The target is the SWIRM domain-containing protein of Amphimedon queenslandica: MCSTGKTKYSLTPLNITYSPGVEQLDHEEKQICSVHRILPDVYLHCKGVMIAESRKCGGKLRLMDARKLCRIDVNKTRKIYNHLVSKKLVQPPS

The starting antibody Fv, numbered sequentially along each chain: VH: QVQLQQSDAELVKPGASVKISCKASGYTFTYVIIHWAKQKPEQGLEWIGYIFLEVSFAKYNEKFKGKATLTADKSSSTAYMQLNSLTSEDSAVYFCKRRGSDHWGQGTTLTVSS VL: DIQMTQSPASLSVSVGETVTITCRASENIYDELAWYQQKQGKSPQLLVYAASKLADGVPSRFSGSGSGTQYSLKINSLQSEDFGSYYCQHDYDANLTFGGGTRLEIK

Predicted structure:
Amino acid sequence: MCSTGKTKYSLTPLNITYSPGVEQLDHEEKQICSVHRILPDVYLHCKGVMIAESRKCGGKLRLMDARKLCRIDVNKTRKIYNHLVSKKLVQPPS
Amino acid sequence: QVQLQQSDAELVKPGASVKISCKASGYTFTYVIIHWAKQKPEQGLEWIGYIFLEVSFAKYNEKFKGKATLTADKSSSTAYMQLNSLTSEDSAVYFCKRRGSDHWGQGTTLTVSS
Amino acid sequence: DIQMTQSPASLSVSVGETVTITCRASENIYDELAWYQQKQGKSPQLLVYAASKLADGVPSRFSGSGSGTQYSLKINSLQSEDFGSYYCQHDYDANLTFGGGTRLEIK
Repeated sequence: MCSTGKTKYSLTPLNITYSPGVEQLDHEEKQICSVHRILPDVYLHCKGVMIAESRKCGGKLRLMDARKLCRIDVNKTRKIYNHLVSKKLVQPPS
Repeated sequence: QVQLQQSDAELVKPGASVKISCKASGYTFTYVIIHWAKQKPEQGLEWIGYIFLEVSFAKYNEKFKGKATLTADKSSSTAYMQLNSLTSEDSAVYFCKRRGSDHWGQGTTLTVSS
Repeated sequence: DIQMTQSPASLSVSVGETVTITCRASENIYDELAWYQQKQGKSPQLLVYAASKLADGVPSRFSGSGSGTQYSLKINSLQSEDFGSYYCQHDYDANLTFGGGTRLEIK
């Protein structure tokens, strides 16, 4: 069955209460991980590699390069990337 | 089981720089965030910034940009804070703290005296 | 940034009395609030986390309450070892934000 997106069939939020790394997340990061079913340690890894890569280019990082850095679902990668941009931790290309 | 051990007290002259260390020991999750805070005598706690240890990414309270520089050595699980152009206003106890509310360093007293 | 306003700044009370310390956040912090006790010359020690959960080893005369933007720490039947400074702190965001502190002194 070809689906146009997740919104037709919602997934239950992930219970991350006891997941390794959860205590290193702020509130919004906990919500992102729970809602989009991203383990906290996976989130923190992706955050780290995206920030590190952005330093090679004055704080800028393309979403397509972020996808190559994270070995997870492309939609989950996009959620992490967009959050980092919203917090000015990485910048999109101009 | 997790412990944060800070470097010893420092007595320094105005204009100098100092580097305070905070070594994490015990098993810790790889993606550790270490906060730094300042406390002058008889005063409250003031947030300086944090460092994401894995990639040495630092974020600062605007008040401390230019005064403090946060770095890390991943291989030794050690965070560092360098304070530059010291004045008597920098005399304080400095704490490191792991995010997660219950892991504080013992504090490092810095005295800036002519 | 989300500001924390802590009151009162100081209290002079007797052993056996009941004390309430309050913190107000400028925005909803969703119970991401901790209370610390600090003795002079020592690191802060956790009393309460998640607004109302008592940390291990903390006497039951301490209790935290509140939600949203309004939070309180209550100390019933004060003991001599309870004198010192108290701080609220939130980490709802990436920042580590402290209240101004409350000095609790023997009358």

Every structure here is a prediction, and every outcome comes from comparing computed interfaces, with nothing measured.

## Step 1: heavy-chain I33P + light-chain Y92P

Both residues hydrogen-bond through their backbones, heavy-chain Ile33 to target Gln24 and light-chain Tyr92 to the backbone of target His27, against which it also packs. The double mutant is expected to be a much weaker binder than the starting design, which remains the incumbent. No reliable binding pose emerges. Proline lacks an amide hydrogen and restricts the backbone, so either mutation could be disruptive.

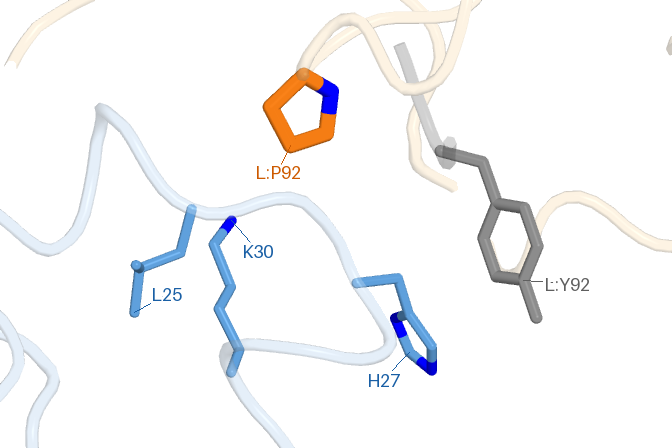
Light-chain Y92P laid onto the earlier pose, with the old side chain gray, the new one orange and target Leu25, His27 and Lys30 blue. These views use one predicted model apiece and draw its polar contacts as dashes; only those that persist from model to model count as bonds in the text.

## Step 2: heavy-chain G100N

Heavy-chain Gly100, in CDR-H3, only grazes target Glu23. Asparagine here is expected to make a much weaker binder, and is discarded. It packs against Glu23 and hydrogen-bonds to the target backbone at Glu23 and Leu25, so the contacts do not explain the loss. The loop may need a conformation that glycine adopts more easily.

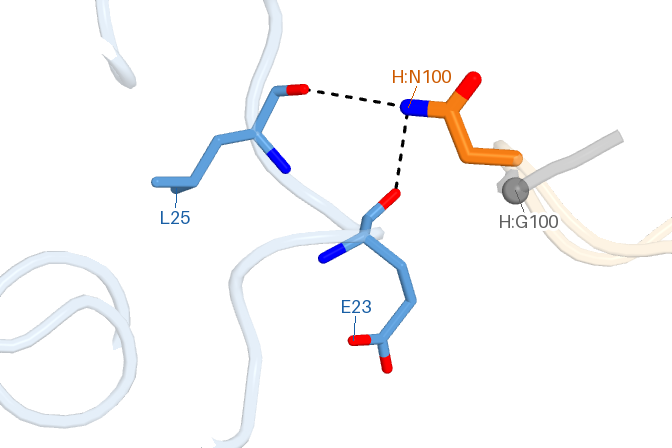
Heavy-chain G100N beside target Glu23 and Leu25.

## Step 3: heavy-chain R99L

Heavy-chain Arg99 lies against target Gln24 and Asp26, hydrogen-bonds to the backbone of Gln24 and Leu25, and also bonds to Gln24 through its own backbone. The prediction for leucine is a much weaker binder, and arginine stays. The variant cannot be placed with confidence, plausibly because a hydrocarbon side chain offers no donors to the target's backbone carbonyls.

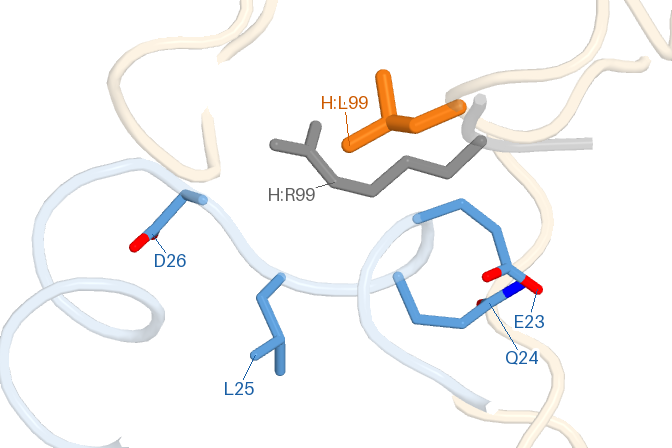
Heavy-chain R99L with target Glu23, Gln24, Leu25 and Asp26.

## Step 4: heavy-chain F29Y + S56Q

Heavy-chain Phe29 rests on target Pro20, Gly21, Asp41 and Leu44, while the backbone of heavy-chain Ser56 hydrogen-bonds to target Arg55. This pair is expected to give a weaker binder, so the incumbent stands. Tyr29 merely brushes target Glu23 and Gln24, and Gln56 finds no lasting partner. Both sites lose contacts, and the cost cannot be assigned to either alone.

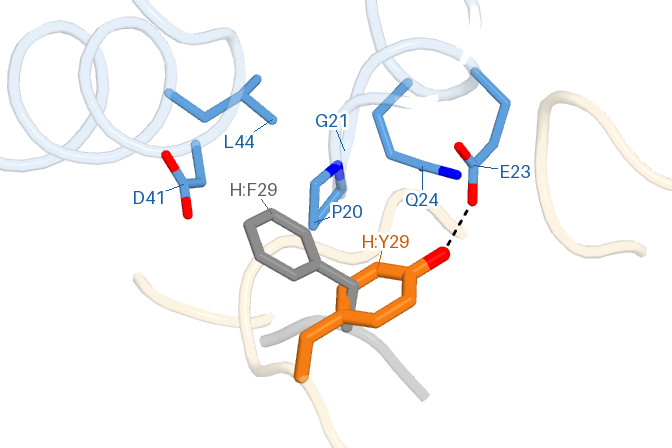
Heavy-chain F29Y among target Pro20, Gly21, Glu23, Gln24, Asp41 and Leu44.

## Step 5: heavy-chain R98H

Heavy-chain Arg98 forms a salt bridge with target Glu23. With histidine in its place, the Fv is expected to be a much weaker binder, and the mutation is dropped. The modelled pose is uncertain. Histidine is shorter and mostly uncharged at neutral pH, so it probably cannot sustain the ion pair.

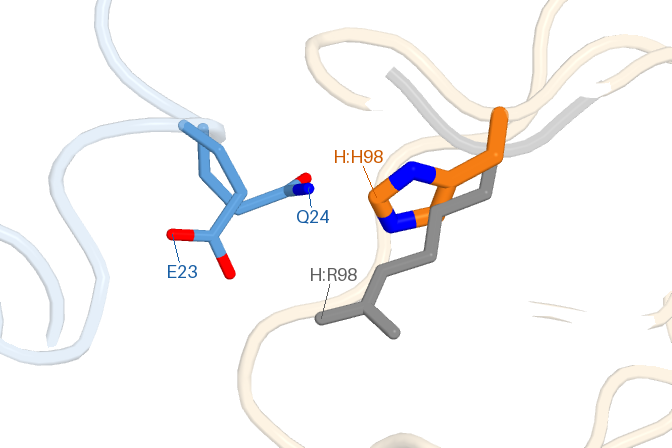
Heavy-chain R98H near target Glu23 and Gln24.

## Step 6: heavy-chain F57D + light-chain E32H

Heavy-chain Phe57 packs against target Ile51, Arg55 and Leu89. Light-chain Glu32 touches and hydrogen-bonds to target His27, and forms a salt bridge with Lys30. A much weaker binder is predicted, and neither mutation is kept. There is no dependable pose to inspect. A carboxylate beside isoleucine and leucine would likely be costly to desolvate, though the histidine may contribute too.

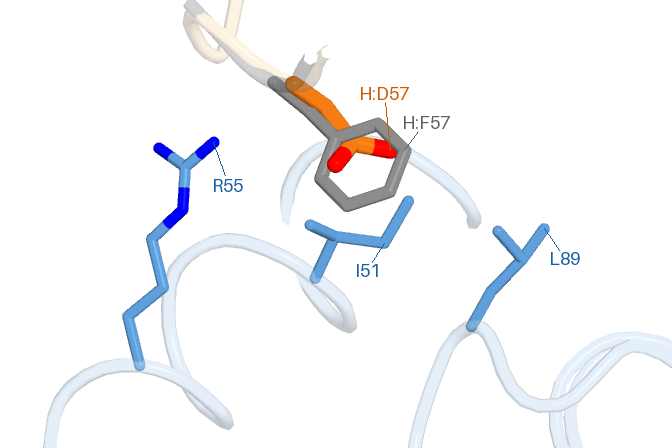
Heavy-chain F57D laid onto the earlier pose, with target Ile51, Arg55 and Leu89.

## Step 7: heavy-chain Y31S + light-chain Y92F

Heavy-chain Tyr31 covers target Leu44 and His45 and hydrogen-bonds to the latter; light-chain Tyr92 holds target His27 by packing and a backbone hydrogen bond. The variant is expected to be a weaker binder, and both tyrosines remain. Phe92 preserves the His27 contacts, whereas Ser31 reaches only Leu44. Losing His45 is the likelier cause, although the mutations are not tested separately.

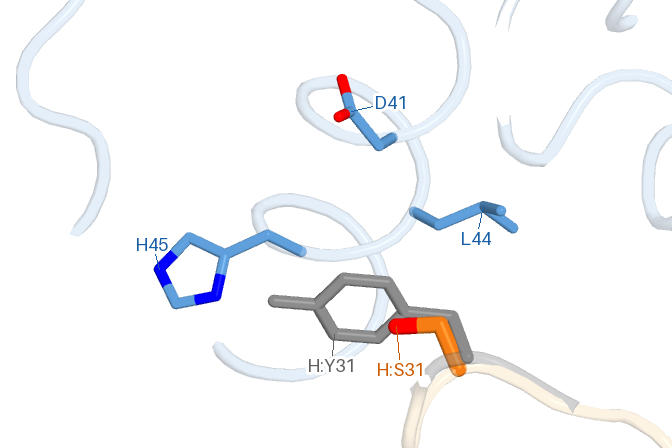
Heavy-chain Y31S facing target Asp41, Leu44 and His45.

## Step 8: light-chain Y92E

Light-chain Tyr92, the CDR-L3 partner of target His27, now changes alone. Glutamate is expected to yield a much weaker binder and is rejected. It leaves His27 for a salt bridge with target Lys87, and light-chain Glu32 loses its hydrogen bond to His27. Heavy-chain Arg99 gives up target Leu25 and Asp26 and comes near the like charge of target Lys47. The pose appears to shift, sacrificing more than the new ion pair repays.

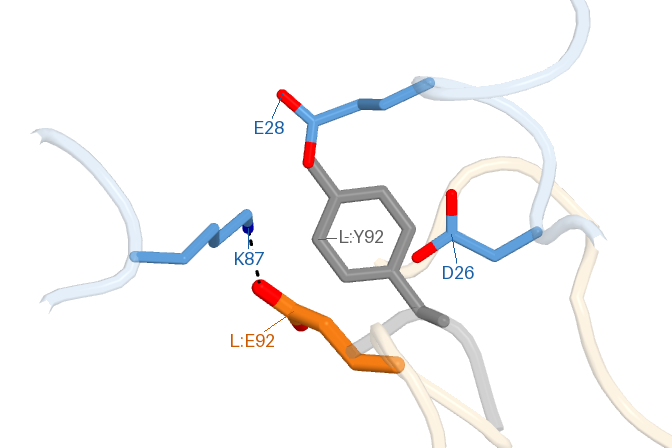
Light-chain Y92E, with the old binder laid onto the new pose, near target Asp26, Glu28 and Lys87.

## Step 9: heavy-chain V32Y

Heavy-chain Val32, in CDR-H1, makes only glancing contact with target Gln24. The tyrosine variant is expected to be a weaker binder, leaving the incumbent in place. Its larger side chain engages Gln24 no more closely, and the contacts offer no explanation. The ring may disturb the loop's own packing.

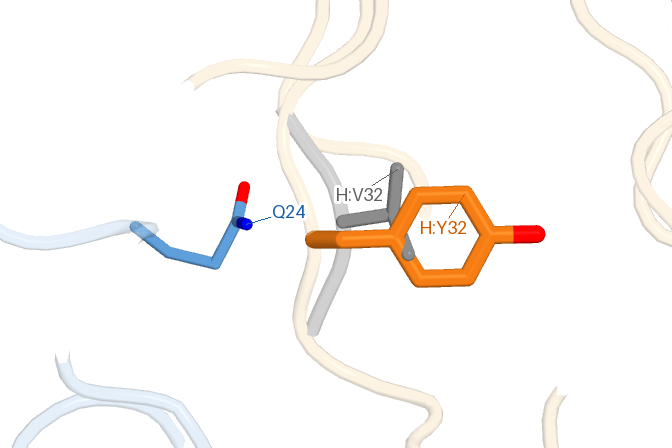
Heavy-chain V32Y next to target Gln24.

## Step 10: heavy-chain R99Q

Glutamine replaces heavy-chain Arg99, which grips the target from Gln24 to Asp26. The expected result is a much weaker binder, so arginine is retained. No convincing pose is found. Glutamine can donate hydrogen bonds, which suggests that polarity is insufficient here without arginine's reach or positive charge.

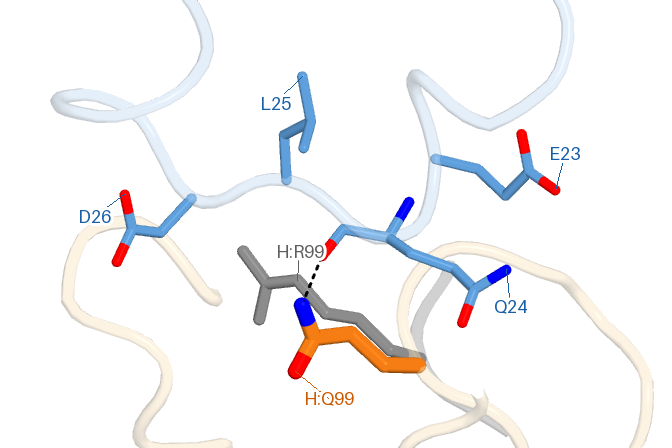
Heavy-chain R99Q alongside target Glu23 through Asp26.

## Step 11: heavy-chain V55T

Heavy-chain Val55, in CDR-H2, sits on Gly48 and Ala52 of a target helix, and its backbone hydrogen-bonds to target Arg55. Threonine is expected to make a much weaker binder and is not adopted. The Fv's placement becomes uncertain. Since the two side chains are nearly the same shape, the likely penalty is a hydroxyl pressed against a nonpolar surface.

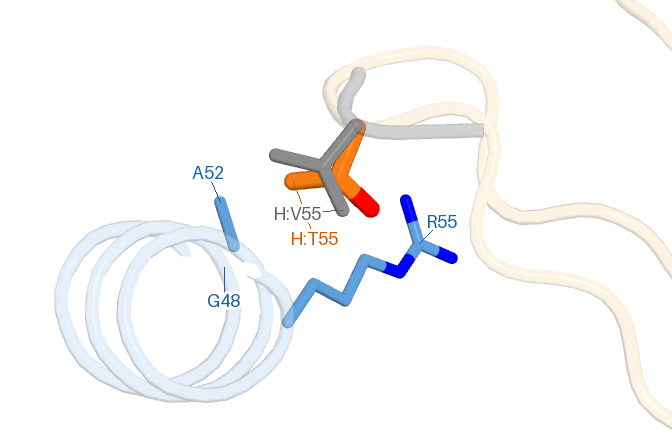
Heavy-chain V55T with target Gly48, Ala52 and Arg55.

## Step 12: light-chain E32W

Light-chain Glu32, the CDR-L1 partner of target His27 and Lys30, becomes tryptophan. This design is expected to be a much weaker binder than the incumbent and is set aside. It has no trustworthy pose. The mutation removes a charge and adds considerable bulk, and the indole may simply be too large for the space beside His27.

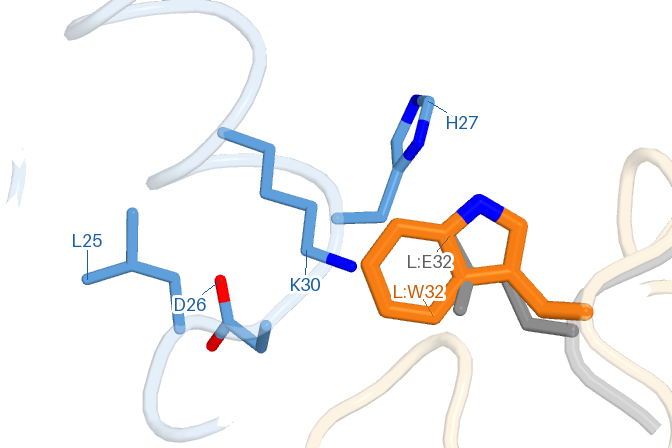
Light-chain E32W with target Leu25, Asp26, His27 and Lys30.

## Step 13: heavy-chain R99P

Heavy-chain Arg99 uses both its backbone and its side chain to bond to the target around Gln24. With proline, a much weaker binder is expected, and the incumbent is unchanged. As with leucine and glutamine, no pose is well defined. Loss of the guanidinium group is the probable common cause, and proline may distort CDR-H3 as well.

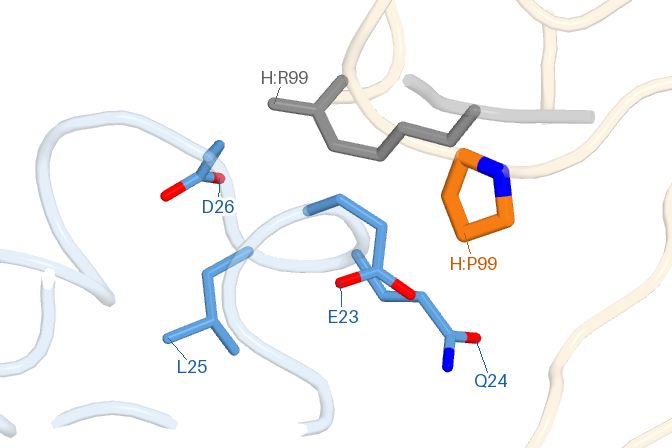
Heavy-chain R99P beside target Glu23 through Asp26.

## Step 14: heavy-chain I33Y

Heavy-chain Ile33 meets the target only through its backbone hydrogen bond to Gln24. The tyrosine variant is expected to be a stronger binder and becomes the incumbent. Tyr33 keeps that bond, packs against Gln24 and adds a hydrogen bond to target Lys47. Heavy-chain Val32 also settles onto Gln24, while heavy-chain Phe57 loses target Ile51 and Arg55. The gain probably comes from a side chain long enough to engage the target while the backbone bond is preserved.

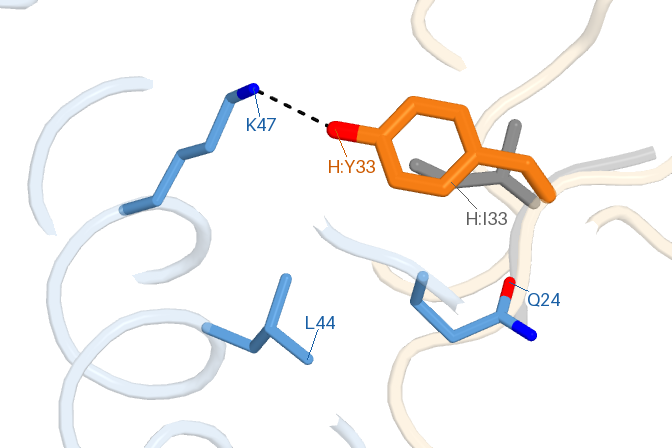
Heavy-chain I33Y among target Gln24, Leu44 and Lys47.

## Step 15: heavy-chain F29Y + F57L

In the new incumbent, heavy-chain Phe29 has no persistent target contact, and heavy-chain Phe57 rests only on target Leu89. Together the mutations are expected to give a stronger binder, and both are carried forward. Leu57 keeps Leu89, and Tyr29 skims target Asp41 and Leu44. Heavy-chain Phe52 and Val55 gain packing against target Leu44 and Ile51, respectively. The smaller leucine may let CDR-H2 sit closer to the helix, but neither mutation is isolated. F29Y also appears in step 4, with a different partner and background, so its own effect is unresolved.

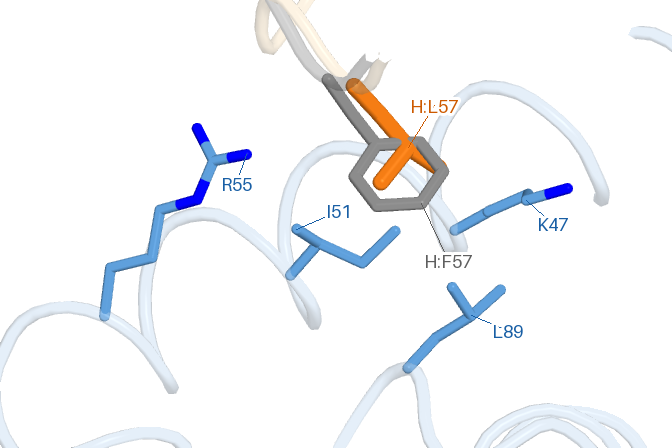
Heavy-chain F57L with target Lys47, Ile51, Arg55 and Leu89.

## Step 16: light-chain Y30V + E32L

Light-chain Tyr30 and Glu32 both lie against target His27, and Glu32 adds a hydrogen bond to it and a salt bridge to target Lys30. The variant is expected to be a comparable binder, and the incumbent is retained. Val30 and Leu32 still pack against His27, but the polar bonds are gone. Unless one mutation offsets the other, those bonds seem to add little, which points to size as the trouble with tryptophan in step 12.

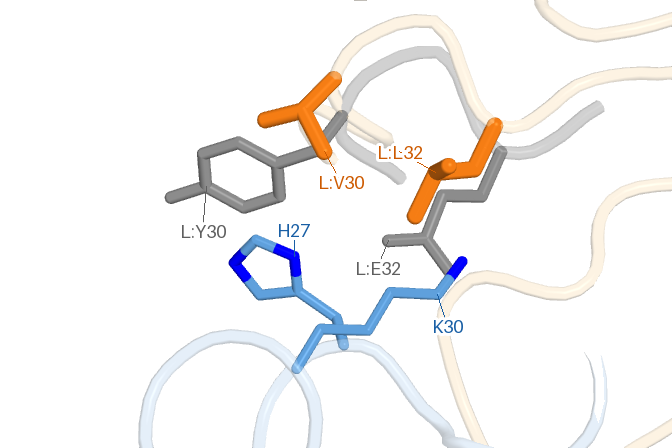
Light-chain Y30V + E32L beside target His27 and Lys30.

## Step 17: heavy-chain E54F

Heavy-chain Glu54 scarcely reaches target Gly48. Phenylalanine is expected to make a stronger binder, and the mutation is kept. Its ring lies across target His45, Gly48 and Val49. Heavy-chain Tyr29 gains packing against target Pro20 and Gly21, while heavy-chain Val32 and Val55 lose theirs against Gln24 and Ile51, respectively. Glycine leaves a shallow hollow on a helix, which probably suits a flat nonpolar ring better than a carboxylate.

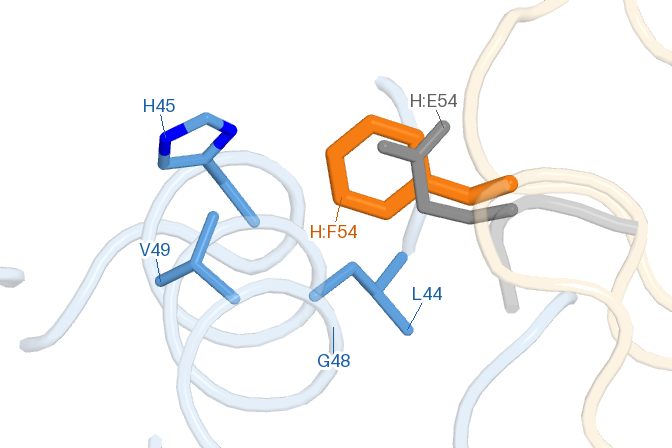
Heavy-chain E54F with target Leu44, His45, Gly48 and Val49.

## The final design and what the target favors

The best design carries heavy-chain F29Y + I33Y + E54F + F57L and an unchanged light chain. It is expected to be a much stronger binder than the starting Fv, and its interface is predicted with confidence.

The final sequence: VH: QVQLQQSDAELVKPGASVKISCKASGYTYTYVYIHWAKQKPEQGLEWIGYIFLFVSLAKYNEKFKGKATLTADKSSSTAYMQLNSLTSEDSAVYFCKRRGSDHWGQGTTLTVSS VL: DIQMTQSPASLSVSVGETVTITCRASENIYDELAWYQQKQGKSPQLLVYAASKLADGVPSRFSGSGSGTQYSLKINSLQSEDFGSYYCQHDYDANLTFGGGTRLEIK

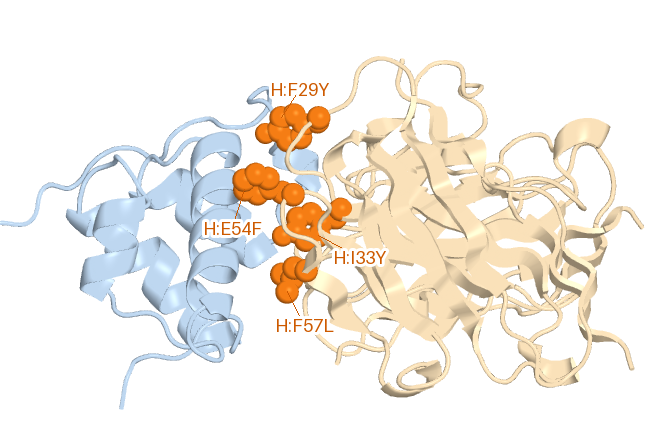
The whole final complex, with the target pale blue, the binder pale orange and the side chains of heavy-chain F29Y + I33Y + E54F + F57L as orange spheres.

Along the target's Glu23 to His27 stretch, the predictions favor specific polar contacts: heavy-chain Arg98 paired with Glu23, and heavy-chain Arg99 bonded to the target backbone, followed by glycine at position 100. Heavy-chain Tyr33 links Gln24 in this stretch to target Lys47. Target His27 appears to prefer an aromatic residue at light-chain position 92, while light-chain positions 30 and 32 tolerate valine and leucine together.

Along the target helix from Asp41 to Arg55, the predictions favor aromatic and aliphatic packing. Heavy-chain Tyr31 covers and hydrogen-bonds to target His45, and heavy-chain Phe52, Phe54 and Val55 cover target Leu44, Gly48 and Val49. At the edges, heavy-chain Leu57 meets target Ile51 and Leu89, and heavy-chain Tyr29 meets target Pro20, Gly21 and Gln24.

The predictions disfavor the tested replacements at heavy-chain positions 98 to 100, polar side chains at heavy-chain 54 and 55, a large ring at position 32 of either chain, and glutamate at light-chain 92. Proline at heavy-chain 33 or light-chain 92, serine at heavy-chain 31, aspartate at heavy-chain 57, glutamine at heavy-chain 56 and histidine at light-chain 32 are also suspect, though only on the evidence of paired mutations.